# Minibinder design against a Verrucomicrobiota PRC-barrel domain-containing protein

The target was a PRC-barrel domain-containing protein from Verrucomicrobiota.

Target sequence: MKQTLLSVLALLALAAPAFGQSKIALQPNDTIRTVLEQQVGKPVELRMKSGEKIGGKLEKVTDKLVHMSQLTDADFYDAAVEIDSVAAVVVRVRSN

Starting binder: SEEEAERRAERLTERLFEEARRLGAEPSALLIPRDGGPIEMTNPDGPNDTPEERRRFDEVWDEAQEFFREQAAIRRARREAAEGEAA

Predicted structure:
Amino acid sequence: MKQTLLSVLALLALAAPAFGQSKIALQPNDTIRTVLEQQVGKPVELRMKSGEKIGGKLEKVTDKLVHMSQLTDADFYDAAVEIDSVAAVVVRVRSN
Amino acid sequence: SEEEAERRAERLTERLFEEARRLGAEPSALLIPRDGGPIEMTNPDGPNDTPEERRRFDEVWDEAQEFFREQAAIRRARREAAEGEAA
Repeated sequence: MKQTLLSVLALLALAAPAFGQSKIALQPNDTIRTVLEQQVGKPVELRMKSGEKIGGKLEKVTDKLVHMSQLTDADFYDAAVEIDSVAAVVVRVRSN
Repeated sequence: SEEEAERRAERLTERLFEEARRLGAEPSALLIPRDGGPIEMTNPDGPNDTPEERRRFDEVWDEAQEFFREQAAIRRARREAAEGEAA
């Protein structure tokens, strides 16, 4: 995999503390949407209300949809997931 | 434009979920192959599969499939052009 986004990442890293977090920083008024918005660009696993699990890179969150790419065990697929169908968001927690 | 294509993808996907719910299904995700292959929907079946609701769903499904196939072709062409410039 080519890392051609280094210059863009450097700019974002100075403005965002996302790389320094050891876990999700939950707030009292957080929703599935607000948690997802914090994870754009990162790998997540969605636990669906139907019981399914959908893992991949979170690309975008819209009013009703979550767009994912590089799906686990199906990397040739993108997914469009309805936000209202998500029961939980599982994220990678930094071990430091 | 890419923004217009993204917006249309969102609308088509939302319509697909709406039509699946009219069949009584409980869809959660639309899976879209990058190569333009058959799209798939999780939990697409429902007890209200009447001819009228089925036809409506199939119309939106065919439109979405065609759209995503076209988008895959565009991505392929862009990738090939970029490789030619790098060579």

All structures and outcomes here came from computational predictions of the complex, and none was measured.

1. The first mutant changed the binder's phenylalanine 17 to aspartate and proline 33 to leucine. Predicted affinity was far lower than for the starting design, and the model could not place the binder reliably. Phe17, on the first helix, had packed against the target's Leu65 and Glu82, and Pro33, on the first strand, against its Tyr77. Aspartate probably suited neither the greasy leucine nor the acidic glutamate.

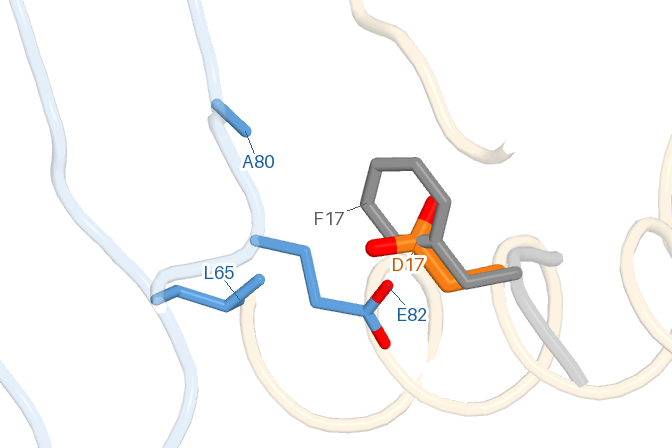
Phenylalanine 17 to aspartate, laid onto the earlier pose near Leu65, Ala80 and Glu82, with the old side chain gray, the new one orange and target residues blue. These views use one predicted model apiece and draw its polar contacts as dashes; the text counts only contacts that most of the models share.

2. Changing isoleucine 32 to proline and alanine 77 to arginine made the starting binder much less likely to bind, by the model. No dependable pose emerged. Ile32 had formed a backbone hydrogen bond with the target's Asp78, while the binder's Ala77, on the second helix, had no lasting contact. Proline lacks an amide hydrogen and fits strands poorly, making it the likelier cause.

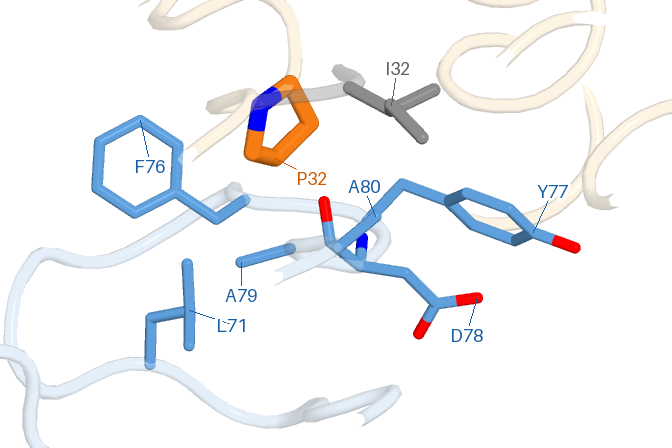
Isoleucine 32 to proline, with the target's Leu71 and Phe76 through Ala80.

3. This mutant combined glutamate 10 to aspartate, phenylalanine 17 to asparagine, leucine 31 to alanine and arginine 34 to tyrosine. The modelled interaction became far weaker, and the pose was uncertain. On the target, Glu10 had formed a salt bridge with Lys60, Leu31 had rested on Tyr77 and Ala79, and Arg34 had held Phe76. Shortening three contacting side chains, including Phe17, plausibly removed too much packing.

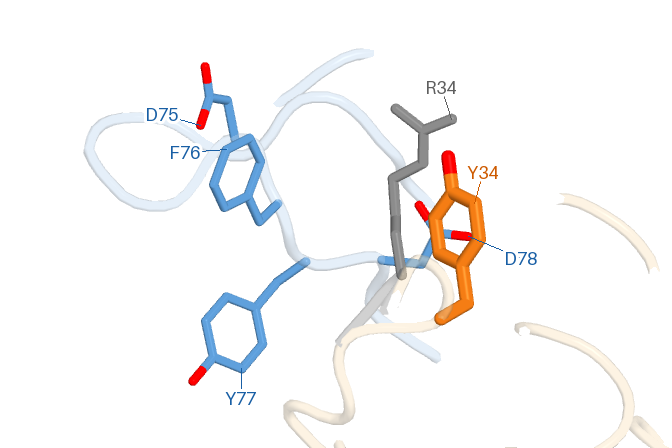
Arginine 34 to tyrosine, laid onto the earlier pose beside the target's Asp75 through Asp78.

4. Proline 27 to valine, alanine 29 to valine, leucine 30 to methionine and leucine 31 to tyrosine were together expected to hurt. Val29 packed against the target's Ile54 and Val81, which alanine had only grazed. Met30 added packing on the target's Ala80, and Tyr31 reached its Leu71 and hydrogen-bonded to its Glu52. However, the backbone hydrogen bond from position 27 to the target's Ser85 disappeared. Losing that bond, or proline's stiffening of the loop, may have outweighed the gains.

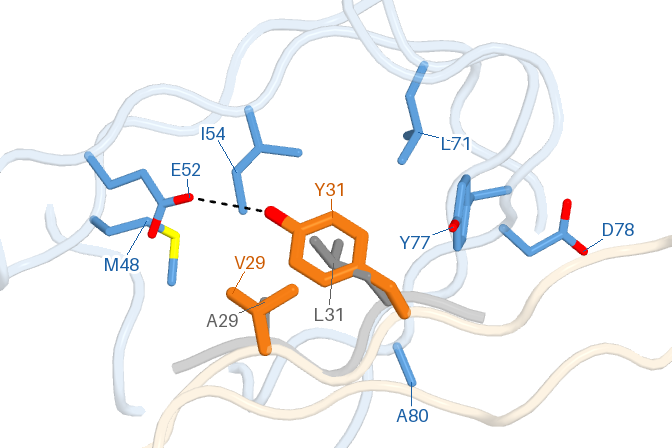
Leucine 31 to tyrosine and alanine 29 to valine, near the target's Met48, Glu52, Ile54, Leu71 and Tyr77.

5. With arginine 34 to tyrosine and glutamate 40 to asparagine, predicted affinity fell below that of the starting design. Tyr34, in the loop after the first strand, kept the contacts with the target's Phe76 and added packing and a hydrogen bond to its Asp78. Asn40, on the second strand, lost glutamate's hydrogen bond to the target's Tyr77. That loss, or the removal of a positive charge near Asp78, could have been responsible.

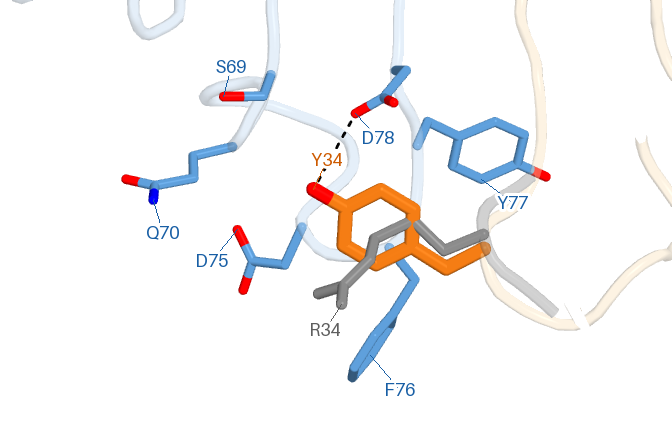
Arginine 34 to tyrosine, near the target's Phe76, Tyr77 and Asp78.

6. Replacing glutamate 19 with leucine and alanine 29 with isoleucine strengthened the modelled interaction. Position 19 made no lasting contact before or after. Ile29 packed against the target's Met48, Ile54 and Val81, and the binder's Ser28 also came to touch Met48. Filling this hydrophobic patch with a branched, strand-favoring side chain was the likely benefit, although it was not tested alone. Leu31 lost its contact with the target's Ala79, and Glu40 its hydrogen bond to the target's Tyr77. Both replacements were carried forward into the best design so far.

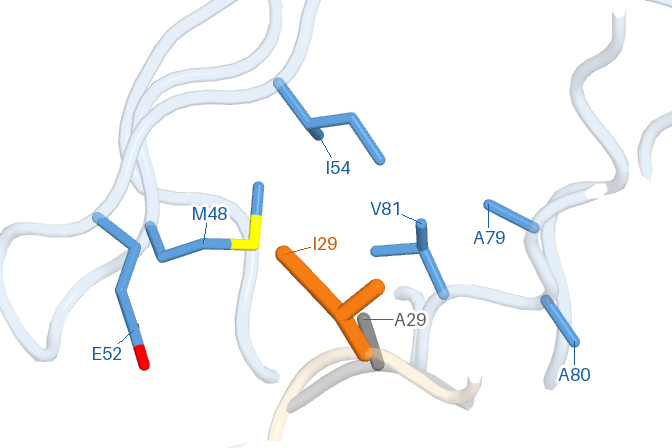
Alanine 29 to isoleucine, among the target's Met48, Ile54 and Val81.

7. Serine 28 to valine, paired with arginine 34 to lysine, left the binder less likely to bind, by the model, than the best design so far. Ser28 had hydrogen-bonded to the target's Glu52 and, through the backbone, to its Glu82. Valine lost both bonds, and Ile29 lost touch with the target's Met48. Lys34 preserved the contacts with the target's Phe76, so the missing serine hydroxyl seemed the more probable cause.

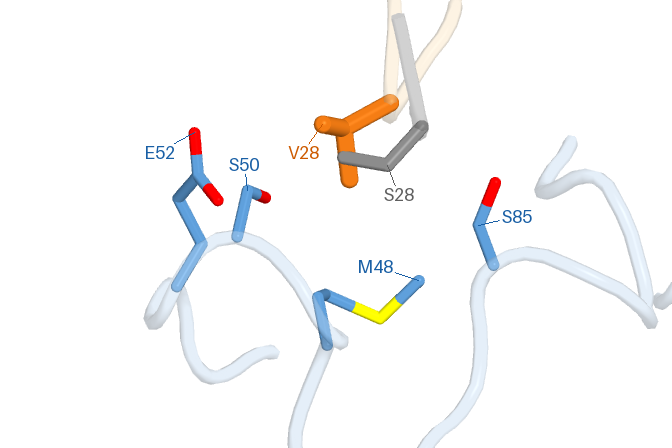
Serine 28 to valine, with the target's Met48, Ser50, Glu52 and Ser85.

8. The next mutant changed glutamate 14 to serine and phenylalanine 17 to asparagine. Its modelled interaction was much weaker than that of the best design so far. Ser14 hardly reached the target's Lys64 and Leu65, where glutamate had packed, and Asn17 kept contact with the target's Glu82 but lost Leu65. Small polar side chains apparently left that leucine poorly covered, and minor gains at the binder's Thr13 and Glu40 did not compensate.

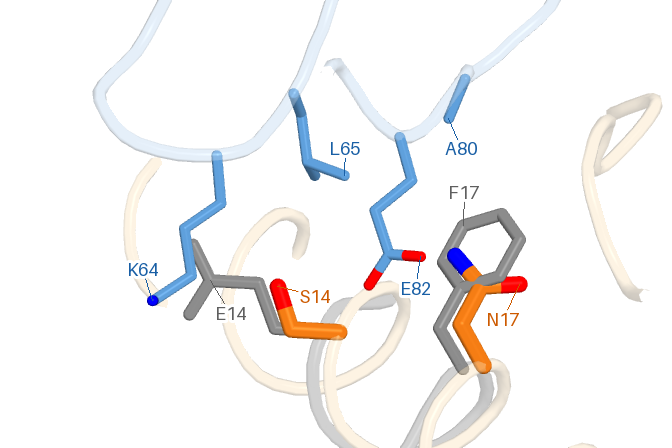
Phenylalanine 17 to asparagine and glutamate 14 to serine, facing the target's Lys64, Leu65, Ala80 and Glu82.

9. Isoleucine 29 to phenylalanine and isoleucine 32 to tyrosine lowered predicted affinity. Phe29 touched the same target residues as isoleucine, and Tyr32 added packing on the target's Asp78 and Ala79. The binder's Ser28 gained a hydrogen bond to the target's Ser50 but lost its backbone bond with Glu82. The bulkier rings may have nudged the strand away from its partner at that end.

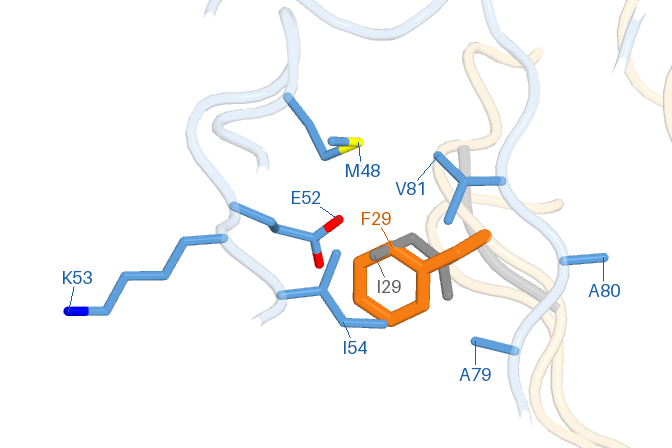
Isoleucine 29 to phenylalanine, against the target's Met48, Ile54 and Val81.

10. Changing both leucine 30 and arginine 34 to tyrosine was expected to hurt greatly. The two positions kept their backbone bonds, while Tyr30 added packing on the target's Ala80 and Tyr34 gained contacts with its Tyr77 and Asp78. These contacts did not explain the decline. As in mutant 5, a positive charge near Asp78 was gone, and Tyr30 may also have strained the binder's fold.

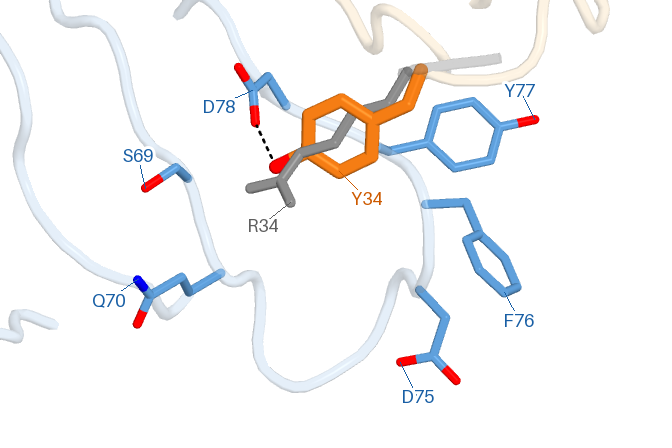
Arginine 34 to tyrosine, beside the target's Asp75, Phe76, Tyr77 and Asp78.

11. This mutant carried glutamate 14 to leucine, arginine 21 to proline, serine 28 to phenylalanine and isoleucine 29 to phenylalanine. Predicted affinity dropped sharply. Leu14 and Phe29 maintained their packing, but Pro21 gave up the salt bridge to the target's Glu82, and Phe28 lost both of serine's hydrogen bonds. The links from the binder's Glu10 to the target's Lys60, and from Pro27 to the target's Ser85, also vanished. Proline may have distorted the helix while the rings crowded the strand.

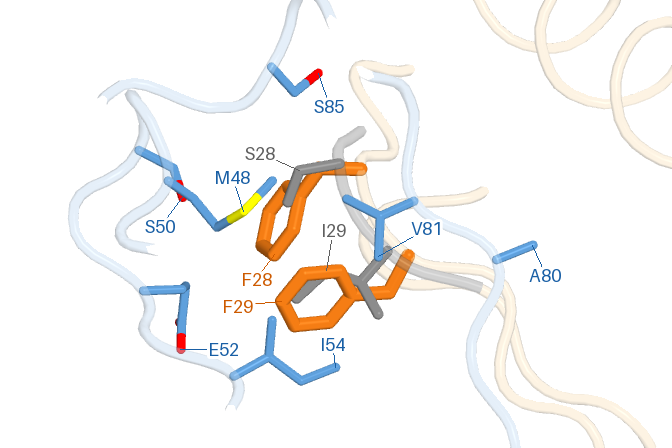
Serine 28 and isoleucine 29 to phenylalanine, near the target's Met48, Ser50, Glu52, Ile54 and Val81.

12. With phenylalanine 17 to valine and arginine 21 to asparagine, the binder was far less likely to bind, by the model. Its position on the target could not be resolved. Valine, though hydrophobic, was probably too short to span the target's Leu65 and Glu82, and neutral asparagine could not form a salt bridge with Glu82. Both also favor helices less than the residues they replaced.

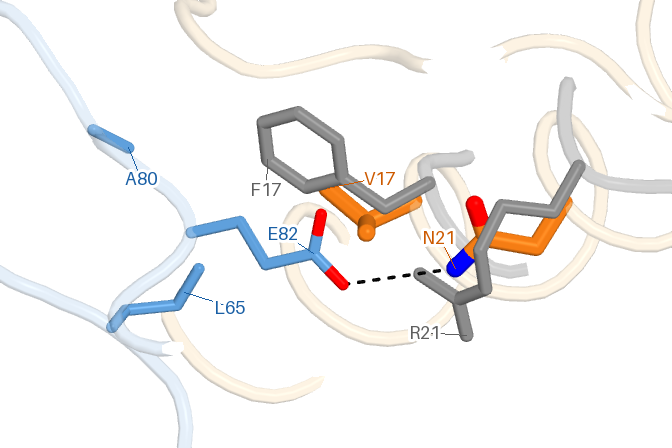
Phenylalanine 17 to valine and arginine 21 to asparagine, with the target's Leu65, Ala80 and Glu82.

13. Glutamate 6 to leucine, glutamate 14 to aspartate, arginine 21 to phenylalanine and isoleucine 32 to tyrosine weakened the modelled interaction considerably. Leu6 and Phe21 lost the salt bridges to the target's Lys60 and Glu82, respectively, and the shorter Asp14 only brushed its Lys64 and Leu65. Tyr32 gained a hydrogen bond to the target's His67 and packed along Asp78 to Ala80, which apparently could not offset the loosened helix contacts.

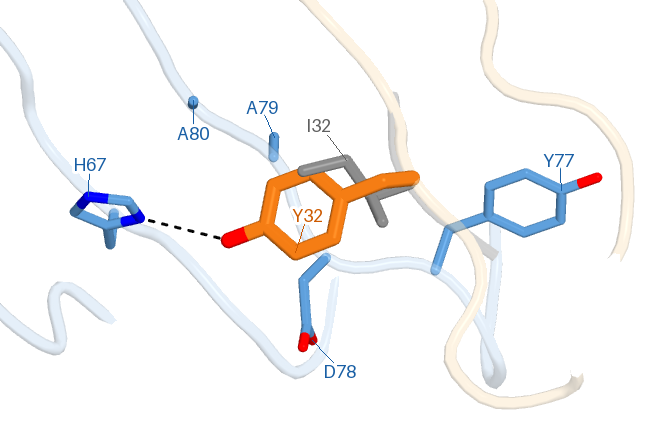
Isoleucine 32 to tyrosine, near the target's His67 and Tyr77 through Ala80.

14. The replacements here were glutamate 10 to glutamine, leucine 30 to arginine, proline 33 to alanine and arginine 34 to leucine. Predicted affinity was much lower, and no trustworthy pose was found. Gln10 lacked the charge that had paired with the target's Lys60. The other three altered the segment lying along the target's Phe76 to Ala80, so the damage may have come from several places.

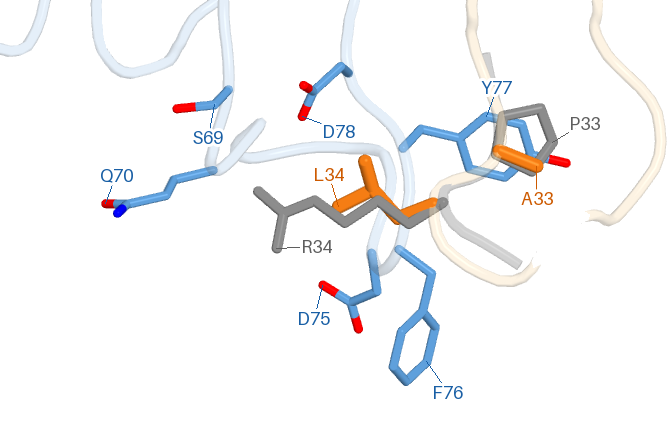
Arginine 34 to leucine and proline 33 to alanine, beside the target's Phe76, Tyr77 and Asp78.

15. Glutamate 14 to lysine, leucine 30 to phenylalanine, leucine 31 to proline and glutamate 40 to aspartate were expected to hurt severely. The model settled on no clear binding mode. Lys14 put a positive charge where glutamate had packed against the target's Lys64, inviting repulsion. Pro31 probably disrupted the strand between positions 30 and 32, whose backbones had bonded to the target's Ala80 and Asp78.

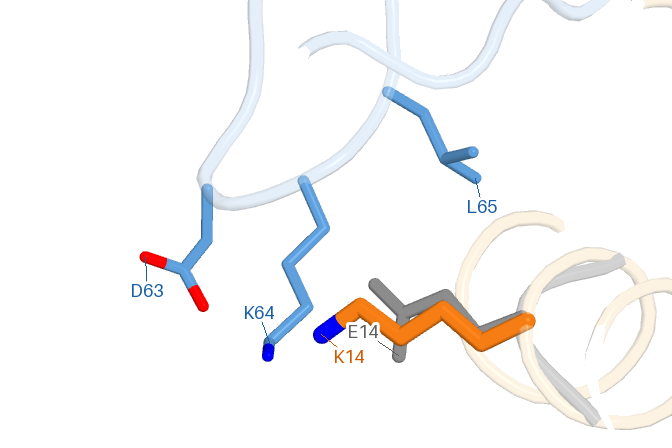
Glutamate 14 to lysine, near the target's Asp63, Lys64 and Leu65.

16. Threonine 13 to isoleucine, leucine 31 to arginine, threonine 42 to serine and glutamate 83 to arginine raised predicted affinity above the best design so far. Ile13 kept contact with the target's Leu65 and reached its Ala80, and the binder's Glu10 gained packing on the target's His67. Arg31 still lay against the target's Tyr77, Ser42 retained the hydrogen bond to its Glu52, and Arg83 made no lasting contact. Extra hydrophobic packing from the helix was a plausible reason, though no replacement was isolated. All four were kept.

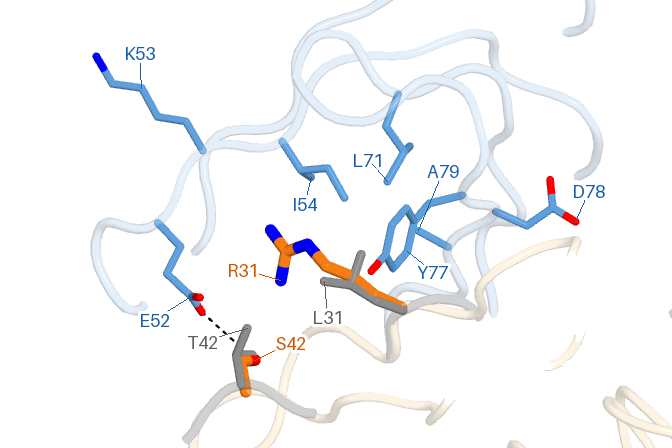
Leucine 31 to arginine and threonine 42 to serine, near the target's Glu52, Ile54, Leu71 and Tyr77.

The best design overall was mutant 16, which also carried the replacements from mutant 6. It had a confidently modelled interface and higher predicted affinity than the starting binder.

Final binder: SEEEAERRAERLIERLFELARRLGAEPSILRIPRDGGPIEMSNPDGPNDTPEERRRFDEVWDEAQEFFREQAAIRRARREAARGEAA

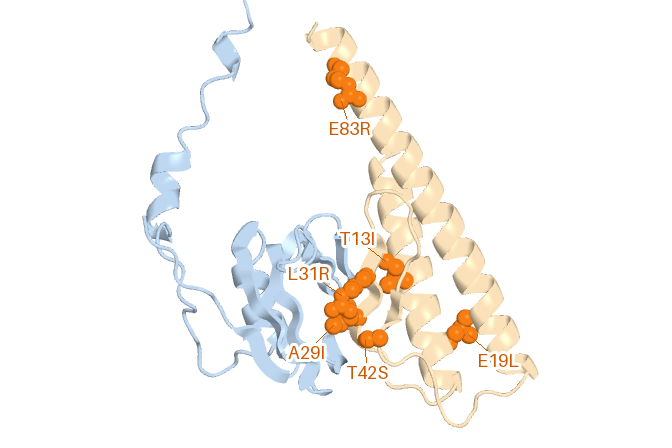
The final complex, with the target pale blue, the binder pale orange and side chains that differ from the start as orange spheres.

Every mutant combined replacements, so preferences at single positions remained inferences. The predictions favored a binder whose residues 28 to 34 paired, backbone to backbone, with the target's Glu82, Ala80, Asp78 and Phe76. Along this stretch they favored a small hydrogen-bonding serine at 28 for the target's Glu52, isoleucine at 29 for its Met48, Ile54 and Val81, and arginine at 34, which formed a salt bridge with its Asp78 in the final design. Leucine or arginine at 31 could rest on the target's Tyr77, and the prolines at 27 and 33 were retained.

On the helix, the predictions favored covering the target's Leu65 with isoleucine at 13, a full-length glutamate at 14 and phenylalanine at 17. Glutamates at 6 and 10 matched the target's Lys60, and arginine at 21 matched its Glu82. They disfavored mutants that shortened these side chains, removed those charges, put new prolines in the helix or strand, or added aromatic rings at positions 28 to 32 or 34, even when the rings made more contacts.